# Designing an antibody Fv against a DUF2922 domain-containing protein

The target, a DUF2922 domain-containing protein from Natronincola peptidivorans: MNRRLRLLFKTTEGRTVALNIADPKDNLEVSEVQQAMQIILDENAVQTSYGELDEIHSAYIIETTTDTLIEAV

The starting Fv, with each chain numbered sequentially: VH: QVQLQQSGAEVKKPGESLKISCEASGYKSTNLQIGWVRQMPGKGLEWMGIIYMEDSETRYSPPFQGQVTITADRSITTAYLEWSSLKASDTAMYYCARVRKYMGSLQLDPWGQGTLVTVSS VL: DIQMTQSPDSLAVSLGERATINCESSQTLYSSRHKSNYLAWYQQKPGQPPKLLISWAKVRRSGVPDRFSGSGSGTSFTLTISSLQAEDVAVYYCQQAKELPLTFGQGTRLEIK

Predicted complex (target, then binder):
Amino acid sequence: MNRRLRLLFKTTEGRTVALNIADPKDNLEVSEVQQAMQIILDENAVQTSYGELDEIHSAYIIETTTDTLIEAV
Amino acid sequence: QVQLQQSGAEVKKPGESLKISCEASGYKSTNLQIGWVRQMPGKGLEWMGIIYMEDSETRYSPPFQGQVTITADRSITTAYLEWSSLKASDTAMYYCARVRKYMGSLQLDPWGQGTLVTVSS
Amino acid sequence: DIQMTQSPDSLAVSLGERATINCESSQTLYSSRHKSNYLAWYQQKPGQPPKLLISWAKVRRSGVPDRFSGSGSGTSFTLTISSLQAEDVAVYYCQQAKELPLTFGQGTRLEIK
């Protein structure tokens, strides 16, 4: 099972952009995600084509499983 | 990021009109909300109201409804706080602040430097 | 409207000691949908605008020293300064961040004993 943490921000130009974090810990607290997103905003470390990151929009976990129906040789 | 620059201190007499400003710099988004907060001498913080810069919609705290007018000029990203007839009780520090909404939470950051309004005979 | 009450109104604490400020809301600030409390803490030093210290009851803003911490849930919240420094002399305000009109606690003046 692959797990990703997706962080969504709004930019100064009003667009929504995503940052994806691989292999987030299993017992992730909302406050830990909020802290991480606030640090990302405050450090202004991410360049986007749509302006600077400006607002915290949302965050969620994506889990993906794969059932192989036909195996390669 | 966004910085808020307020107009300078004012000394006025009762009955005079006044319009003070809060200019947001470094921000071009239509998603900017500016709130106004009063602090009377030696007192705490009082929420006055908010303007949504995108459509100039306003929401006032009940004690301030009809007592002041919040307006905006989108072309220069500036919000205003206006009195048509000042009272001595309007003597206070007035702050503007950006209202930011993070996952449902309404927070005030950054703040302007404040505008001191003194109303005396 | 949500009413906010702080205690104490003033507090004197020796350098290096713990300071504790309490805040109570007339309604719950907890959201089960977002699993968060909609409470903010501000610091206001003399002659300065307020500064946002803590969001969602316990999340420090970048640049805020880790001696500042927030706790609590529902209607009861606490700001703690674990080892008071001279620059921490200020008035502290809690603010419910749940709904308009926003409301603040009356403030707590923190001084060096």

All structures here are models, and every effect on binding is a prediction that has not been tested by experiment.

## Round 1: heavy-chain R98T and light-chain V59P

The starting design serves as the first lead. Its heavy-chain R98, in CDR-H3, forms salt bridges with D54 and E55 on a target strand. Light-chain V59, in CDR-L2, rests against S31, Q34 and Q35 on a target helix.

With R98T and V59P together, the Fv is expected to be a weaker binder, and the mutations are dropped. The model cannot place this variant reliably on the target. Threonine removes a positive charge facing acidic residues, while proline restricts the loop backbone, so either could be responsible.

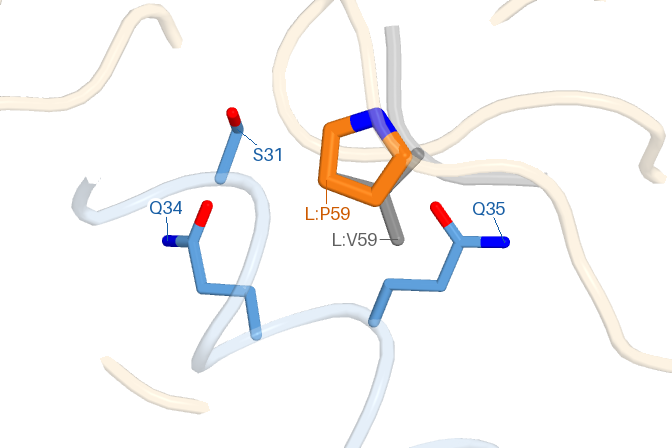
Light-chain V59P is shown with target S31, Q34 and Q35, with the old side chain in gray, the new one in orange and target residues in blue. Each close-up shows one of several predicted models, with close polar atoms joined by dashes; some don't hold up in repeat predictions, and the text doesn't count them.

## Round 2: heavy-chain N31D and light-chain S36H

Heavy-chain N31, in CDR-H1, only grazes target K10 and E55. Light-chain S36, in CDR-L1, hydrogen-bonds to target Q34.

The N31D and S36H variant is expected to be a weaker binder than the current lead, which stays in place. Its position on the target is uncertain. Aspartate may be repelled by E55, and histidine may be too bulky to reproduce the serine's bond, but the pair does not separate these possibilities.

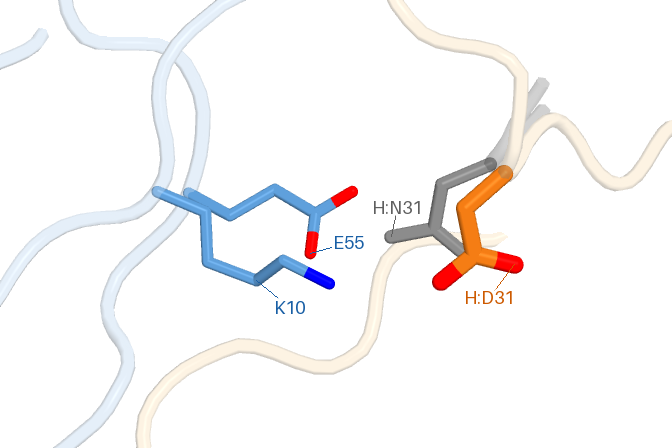
Heavy-chain N31D is shown with target K10 and E55, with the variant superimposed on the earlier design's pose.

## Round 3: light-chain W56Y

Light-chain W56, in CDR-L2, lies against Q34 of the target helix. W56Y exchanges it for a smaller aromatic residue.

The result is expected to be a weaker binder and is not kept. No dependable binding geometry emerges. A plausible reading is that the site needs the broad surface of the indole ring, and that being aromatic is not enough.

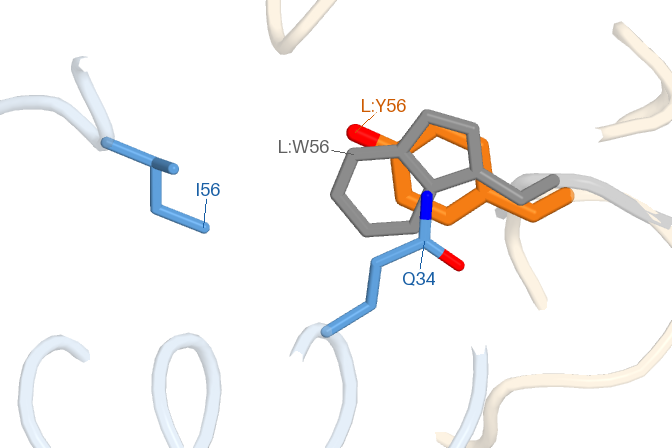
Light-chain W56Y is shown with target Q34 and I56.

## Round 4: light-chain S62G

Light-chain S62, in CDR-L2, touches target D42, bonds to it through the serine backbone, and also hydrogen-bonds to target E43. S62G removes the side chain.

This variant is expected to be about as strong a binder as the current lead, which is retained. Glycine keeps the backbone bond to D42 but loses the other interactions, while light-chain W56 gains contact with target I56. Either the serine side chain contributes little or the new contact offsets its loss.

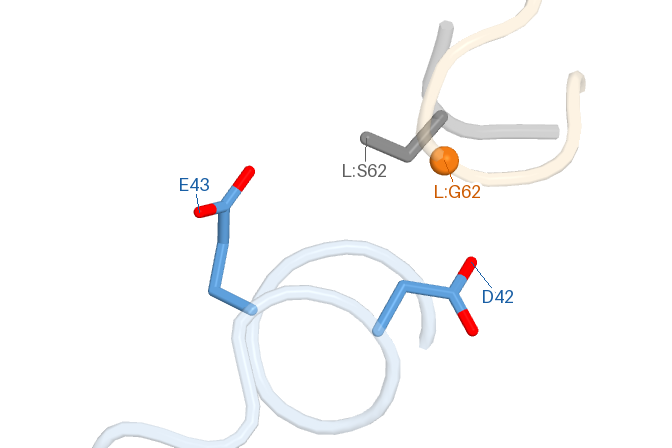
Light-chain S62G is shown with target D42 and E43.

## Round 5: light-chain S62D

S62D places a carboxylate at the same light-chain position, where serine bonds to target D42 and E43.

A weaker binder is expected, so serine stays. The model finds no convincing placement for the variant. Since glycine is tolerated, loss of the hydroxyl is an unlikely explanation. More probably, the added charge is repelled by the acidic target residues, or the larger side chain crowds them.

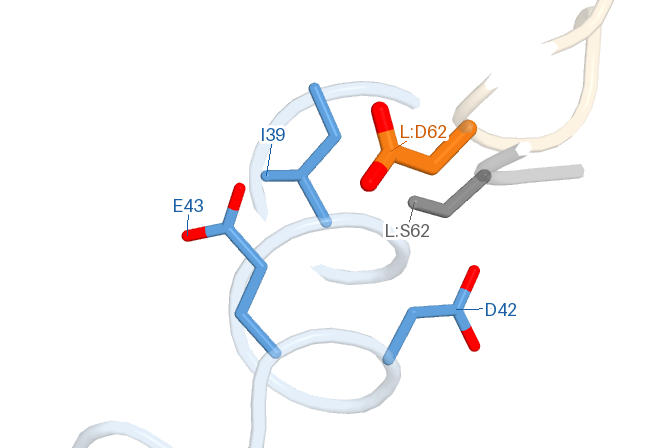
Light-chain S62D is shown with target I39, D42 and E43.

## Round 6: heavy-chain R100Y

Heavy-chain R100, in CDR-H3, forms a salt bridge with target D54 and hydrogen-bonds to its backbone. R100Y substitutes a neutral aromatic ring.

The mutation is expected to make the Fv a weaker binder and is rejected. The modeled complex is too uncertain to reveal new contacts. Tyrosine probably lacks the flexible reach and hydrogen-bond donors with which arginine engages D54.

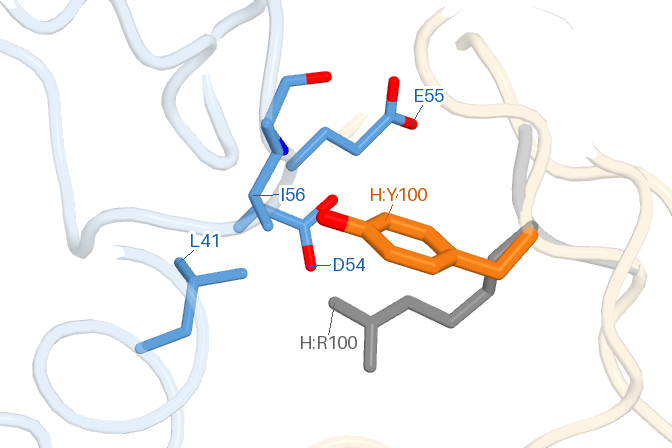
Heavy-chain R100Y, overlaid on the earlier design's pose, is shown with target L41, D54, E55 and I56.

## Round 7: heavy-chain Y27L

Heavy-chain Y27, in CDR-H1, sits against target D54. Y27L replaces it with an aliphatic residue.

The Fv is expected to be a comparable binder, and the current lead is unchanged. Leucine contacts target T12 instead of D54, and heavy-chain M103 picks up target Q34. The exchange of contacts appears roughly even, suggesting that the ring is dispensable in this design.

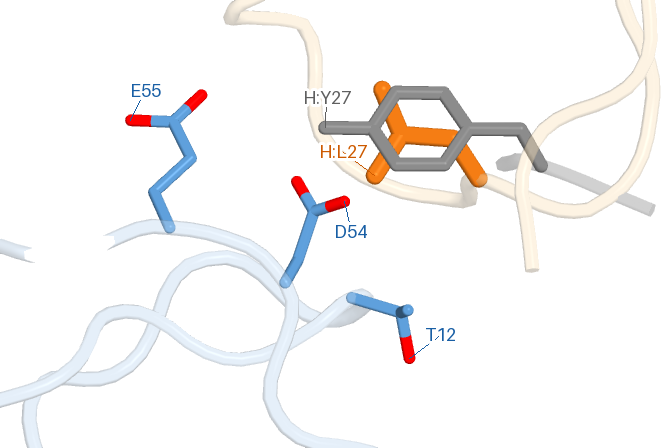
Heavy-chain Y27L is shown with target T12, D54 and E55.

## Round 8: light-chain K35R

Light-chain K35, in CDR-L1, leans against V30 of the target helix. K35R preserves its positive charge.

The variant is expected to be neither a stronger nor a weaker binder to any clear degree, and lysine is kept. Arginine makes the same contact with V30. Valine offers no charged partner, so the aliphatic stem common to both side chains probably does the work.

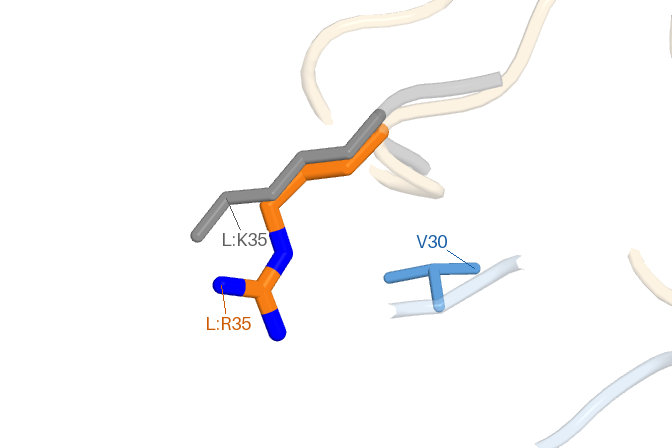
Light-chain K35R is shown with target V30.

## Round 9: heavy-chain R98Y and light-chain S62Q

R98Y replaces the heavy-chain arginine that pairs with target D54 and E55. S62Q lengthens the light-chain residue that bonds to target D42 and E43.

Together they are expected to yield a weaker binder, and neither is adopted. The variant has no well-defined position on the target. Lost salt bridges would fit both this result and round 1, but R98 is not changed alone in either case, and glutamine could also crowd its site.

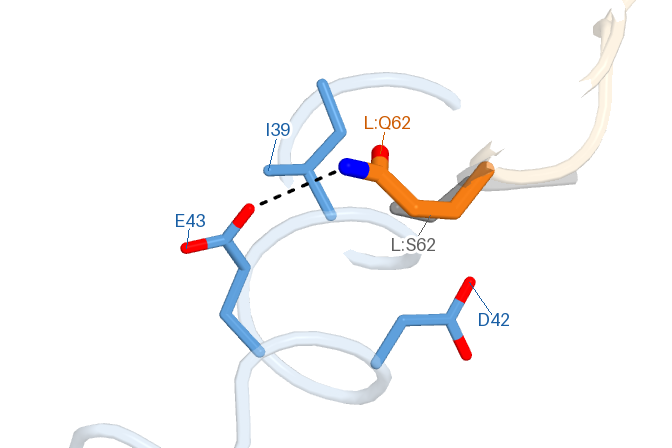
Light-chain S62Q is shown with target I39, D42 and E43.

## Round 10: light-chain S36N

S36N revisits the light-chain serine that hydrogen-bonds to target Q34, this time with no accompanying mutation.

The variant is expected to be a weaker binder and is set aside. Its docking is unreliable. Asparagine can form hydrogen bonds, so the difficulty probably lies in size or geometry. A preference for a short side chain would also fit the histidine variant in round 2.

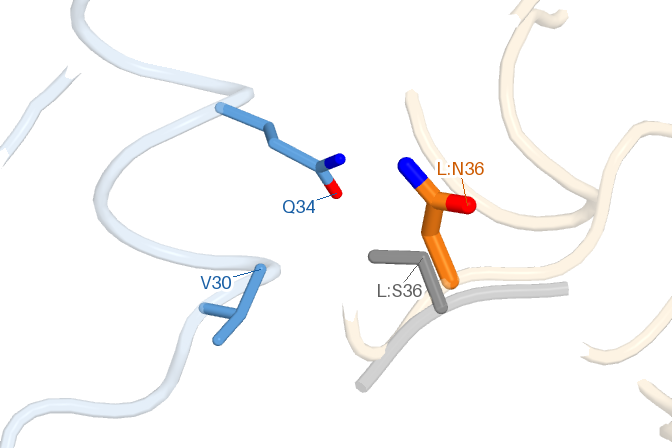
Light-chain S36N is shown with target V30 and Q34.

## Round 11: heavy-chain Y102D

Heavy-chain Y102, in CDR-H3, lies against target L41, E55 and I56. Y102D replaces the large ring with a short, charged side chain.

This Fv is expected to be a much stronger binder and becomes the current lead. D102 keeps contact with I56 and hydrogen-bonds to its backbone. Light-chain R61 gains a hydrogen bond to target Q38, while heavy-chain R100 loses its salt bridge to D54 but keeps the bond to that residue's backbone.

An acidic residue might seem a poor choice near D54 and E55. However, a carboxylate can accept a hydrogen bond from an exposed backbone NH, and removing the ring may let the loop settle more closely along the strand.

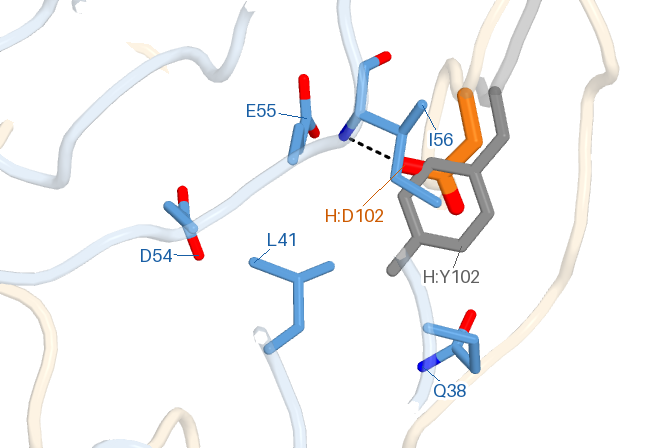
Heavy-chain Y102D is shown with target Q38, L41, D54, E55 and I56.

## Round 12: heavy-chain R100S and M103I

In the current lead, heavy-chain R100 bonds to the backbone of target D54. Heavy-chain M103 rests against target I56, and their backbones are hydrogen-bonded.

With R100S and M103I, the Fv is expected to be a much weaker binder, so both are discarded. The model no longer settles on a credible complex. Serine may be too short to reach D54, and beta-branched isoleucine may disturb the backbone pairing, but their separate effects are unknown.

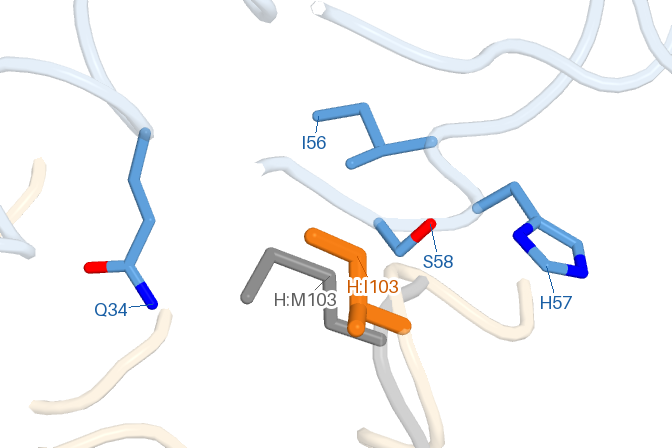
Heavy-chain M103I is shown with target Q34, I56, H57 and S58, with the variant placed on the earlier design's pose.

## Round 13: light-chain W56L

Light-chain W56 now touches both Q34 on the target helix and I56 on the target strand. W56L substitutes a smaller, nonaromatic side chain.

A much weaker binder is expected, and tryptophan remains. Leucine contacts Q34 but no longer reaches I56. Light-chain V59 shifts from target S31 to Q38, and light-chain S62 loses its bond to target D42. Heavy-chain R100 regains its salt bridge with D54 and heavy-chain M103 touches Q34, apparently without compensating. As with tyrosine, the smaller residue probably cannot fill the space that tryptophan occupies.

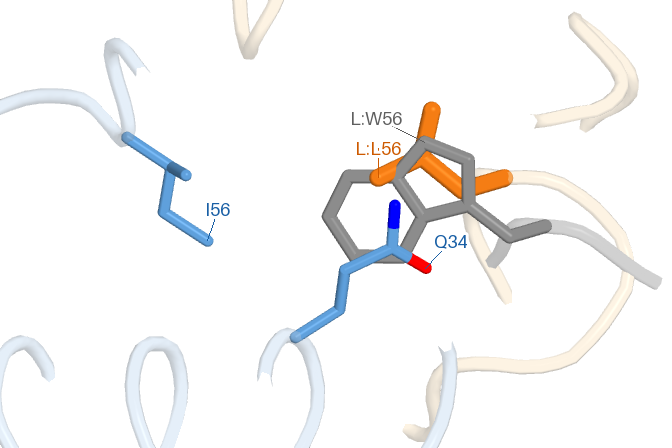
Light-chain W56L is shown with target Q34 and I56.

## Round 14: heavy-chain T30R

Heavy-chain T30, in CDR-H1, has no persistent contact with the target. T30R introduces a long, positively charged side chain.

The variant is expected to be a stronger binder and takes over as the current lead. R30 lies against target E13 and forms a backbone-to-backbone hydrogen bond with target T12. Nearby, heavy-chain S29 gains a bond to target D54, and heavy-chain N31 touches target K10 and bonds to the backbone of T11. The benefit seems to come from reseating the loop as a whole. Attraction to E13 may help, although no salt bridge is modeled.

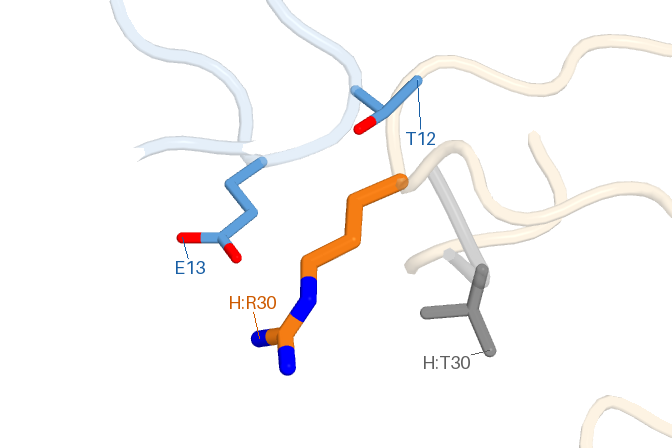
Heavy-chain T30R is shown with target T12 and E13, with the old binder superimposed on the new pose.

## Round 15: heavy-chain Q33R and light-chain Y38F

Heavy-chain Q33, in CDR-H1, makes only marginal contact with target E55. Light-chain Y38, in CDR-L1, has no consistent target contact.

Combining Q33R and Y38F is expected to give a stronger binder, and both are carried forward. R33 forms a salt bridge with E55, while F38 still makes no lasting contact. Heavy-chain Y27 gains a hydrogen bond to target D54, and heavy-chain N31 no longer nestles against target K10. The salt bridge is an appealing explanation, but an indirect contribution from Y38F cannot be excluded.

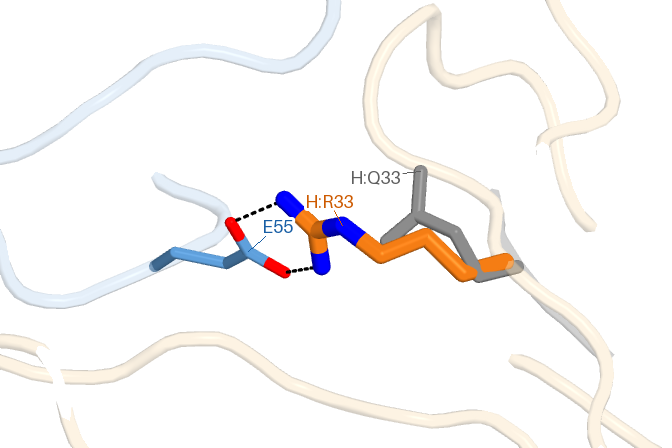
Heavy-chain Q33R is shown with target E55.

## What this target wants from a binder

The best design carries heavy-chain T30R, Q33R and Y102D with light-chain Y38F. It is expected to be a much stronger binder than the starting Fv, and its interface is modeled with confidence.

Its sequence is: VH: QVQLQQSGAEVKKPGESLKISCEASGYKSRNLRIGWVRQMPGKGLEWMGIIYMEDSETRYSPPFQGQVTITADRSITTAYLEWSSLKASDTAMYYCARVRKDMGSLQLDPWGQGTLVTVSS VL: DIQMTQSPDSLAVSLGERATINCESSQTLYSSRHKSNFLAWYQQKPGQPPKLLISWAKVRRSGVPDRFSGSGSGTSFTLTISSLQAEDVAVYYCQQAKELPLTFGQGTRLEIK

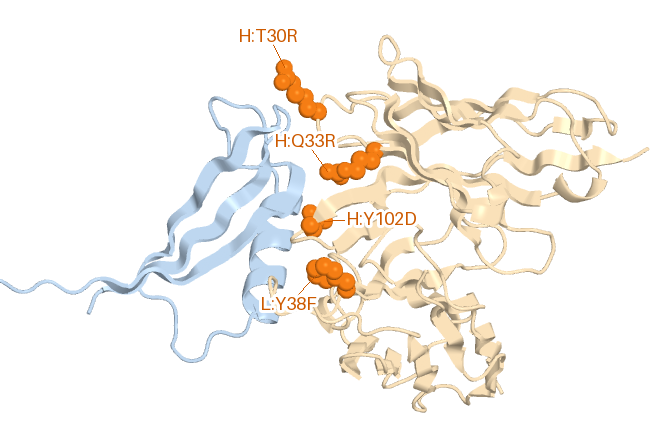
The whole final complex is shown with the target in pale blue, the binder in pale orange and the side chains that differ from the start as orange spheres.

The predictions favor a heavy chain that meets target D54 and E55 with arginines: R33 and R98 for salt bridges, and R100 for the D54 backbone. They also favor bonding to the target's main chain, with heavy-chain D102 and M103 at I56, and R30 and N31 at T12 and T11. At heavy-chain position 102, a short hydrogen-bond acceptor is preferred to tyrosine.

Along the target helix, the predictions favor a large light-chain W56 and a small polar S36, both against Q34. Light-chain K58 and V59 cover S31, R60 and R61 bond to Q38, and position 62 suits serine or glycine beside D42. Heavy-chain position 27 and light-chain position 35 appear more permissive.

The changes to avoid, on these predictions, are shrinking light-chain W56, enlarging light-chain S36, placing an acid at light-chain position 62 and replacing heavy-chain R100. Heavy-chain R98 is also best retained, though that evidence comes only from paired mutations.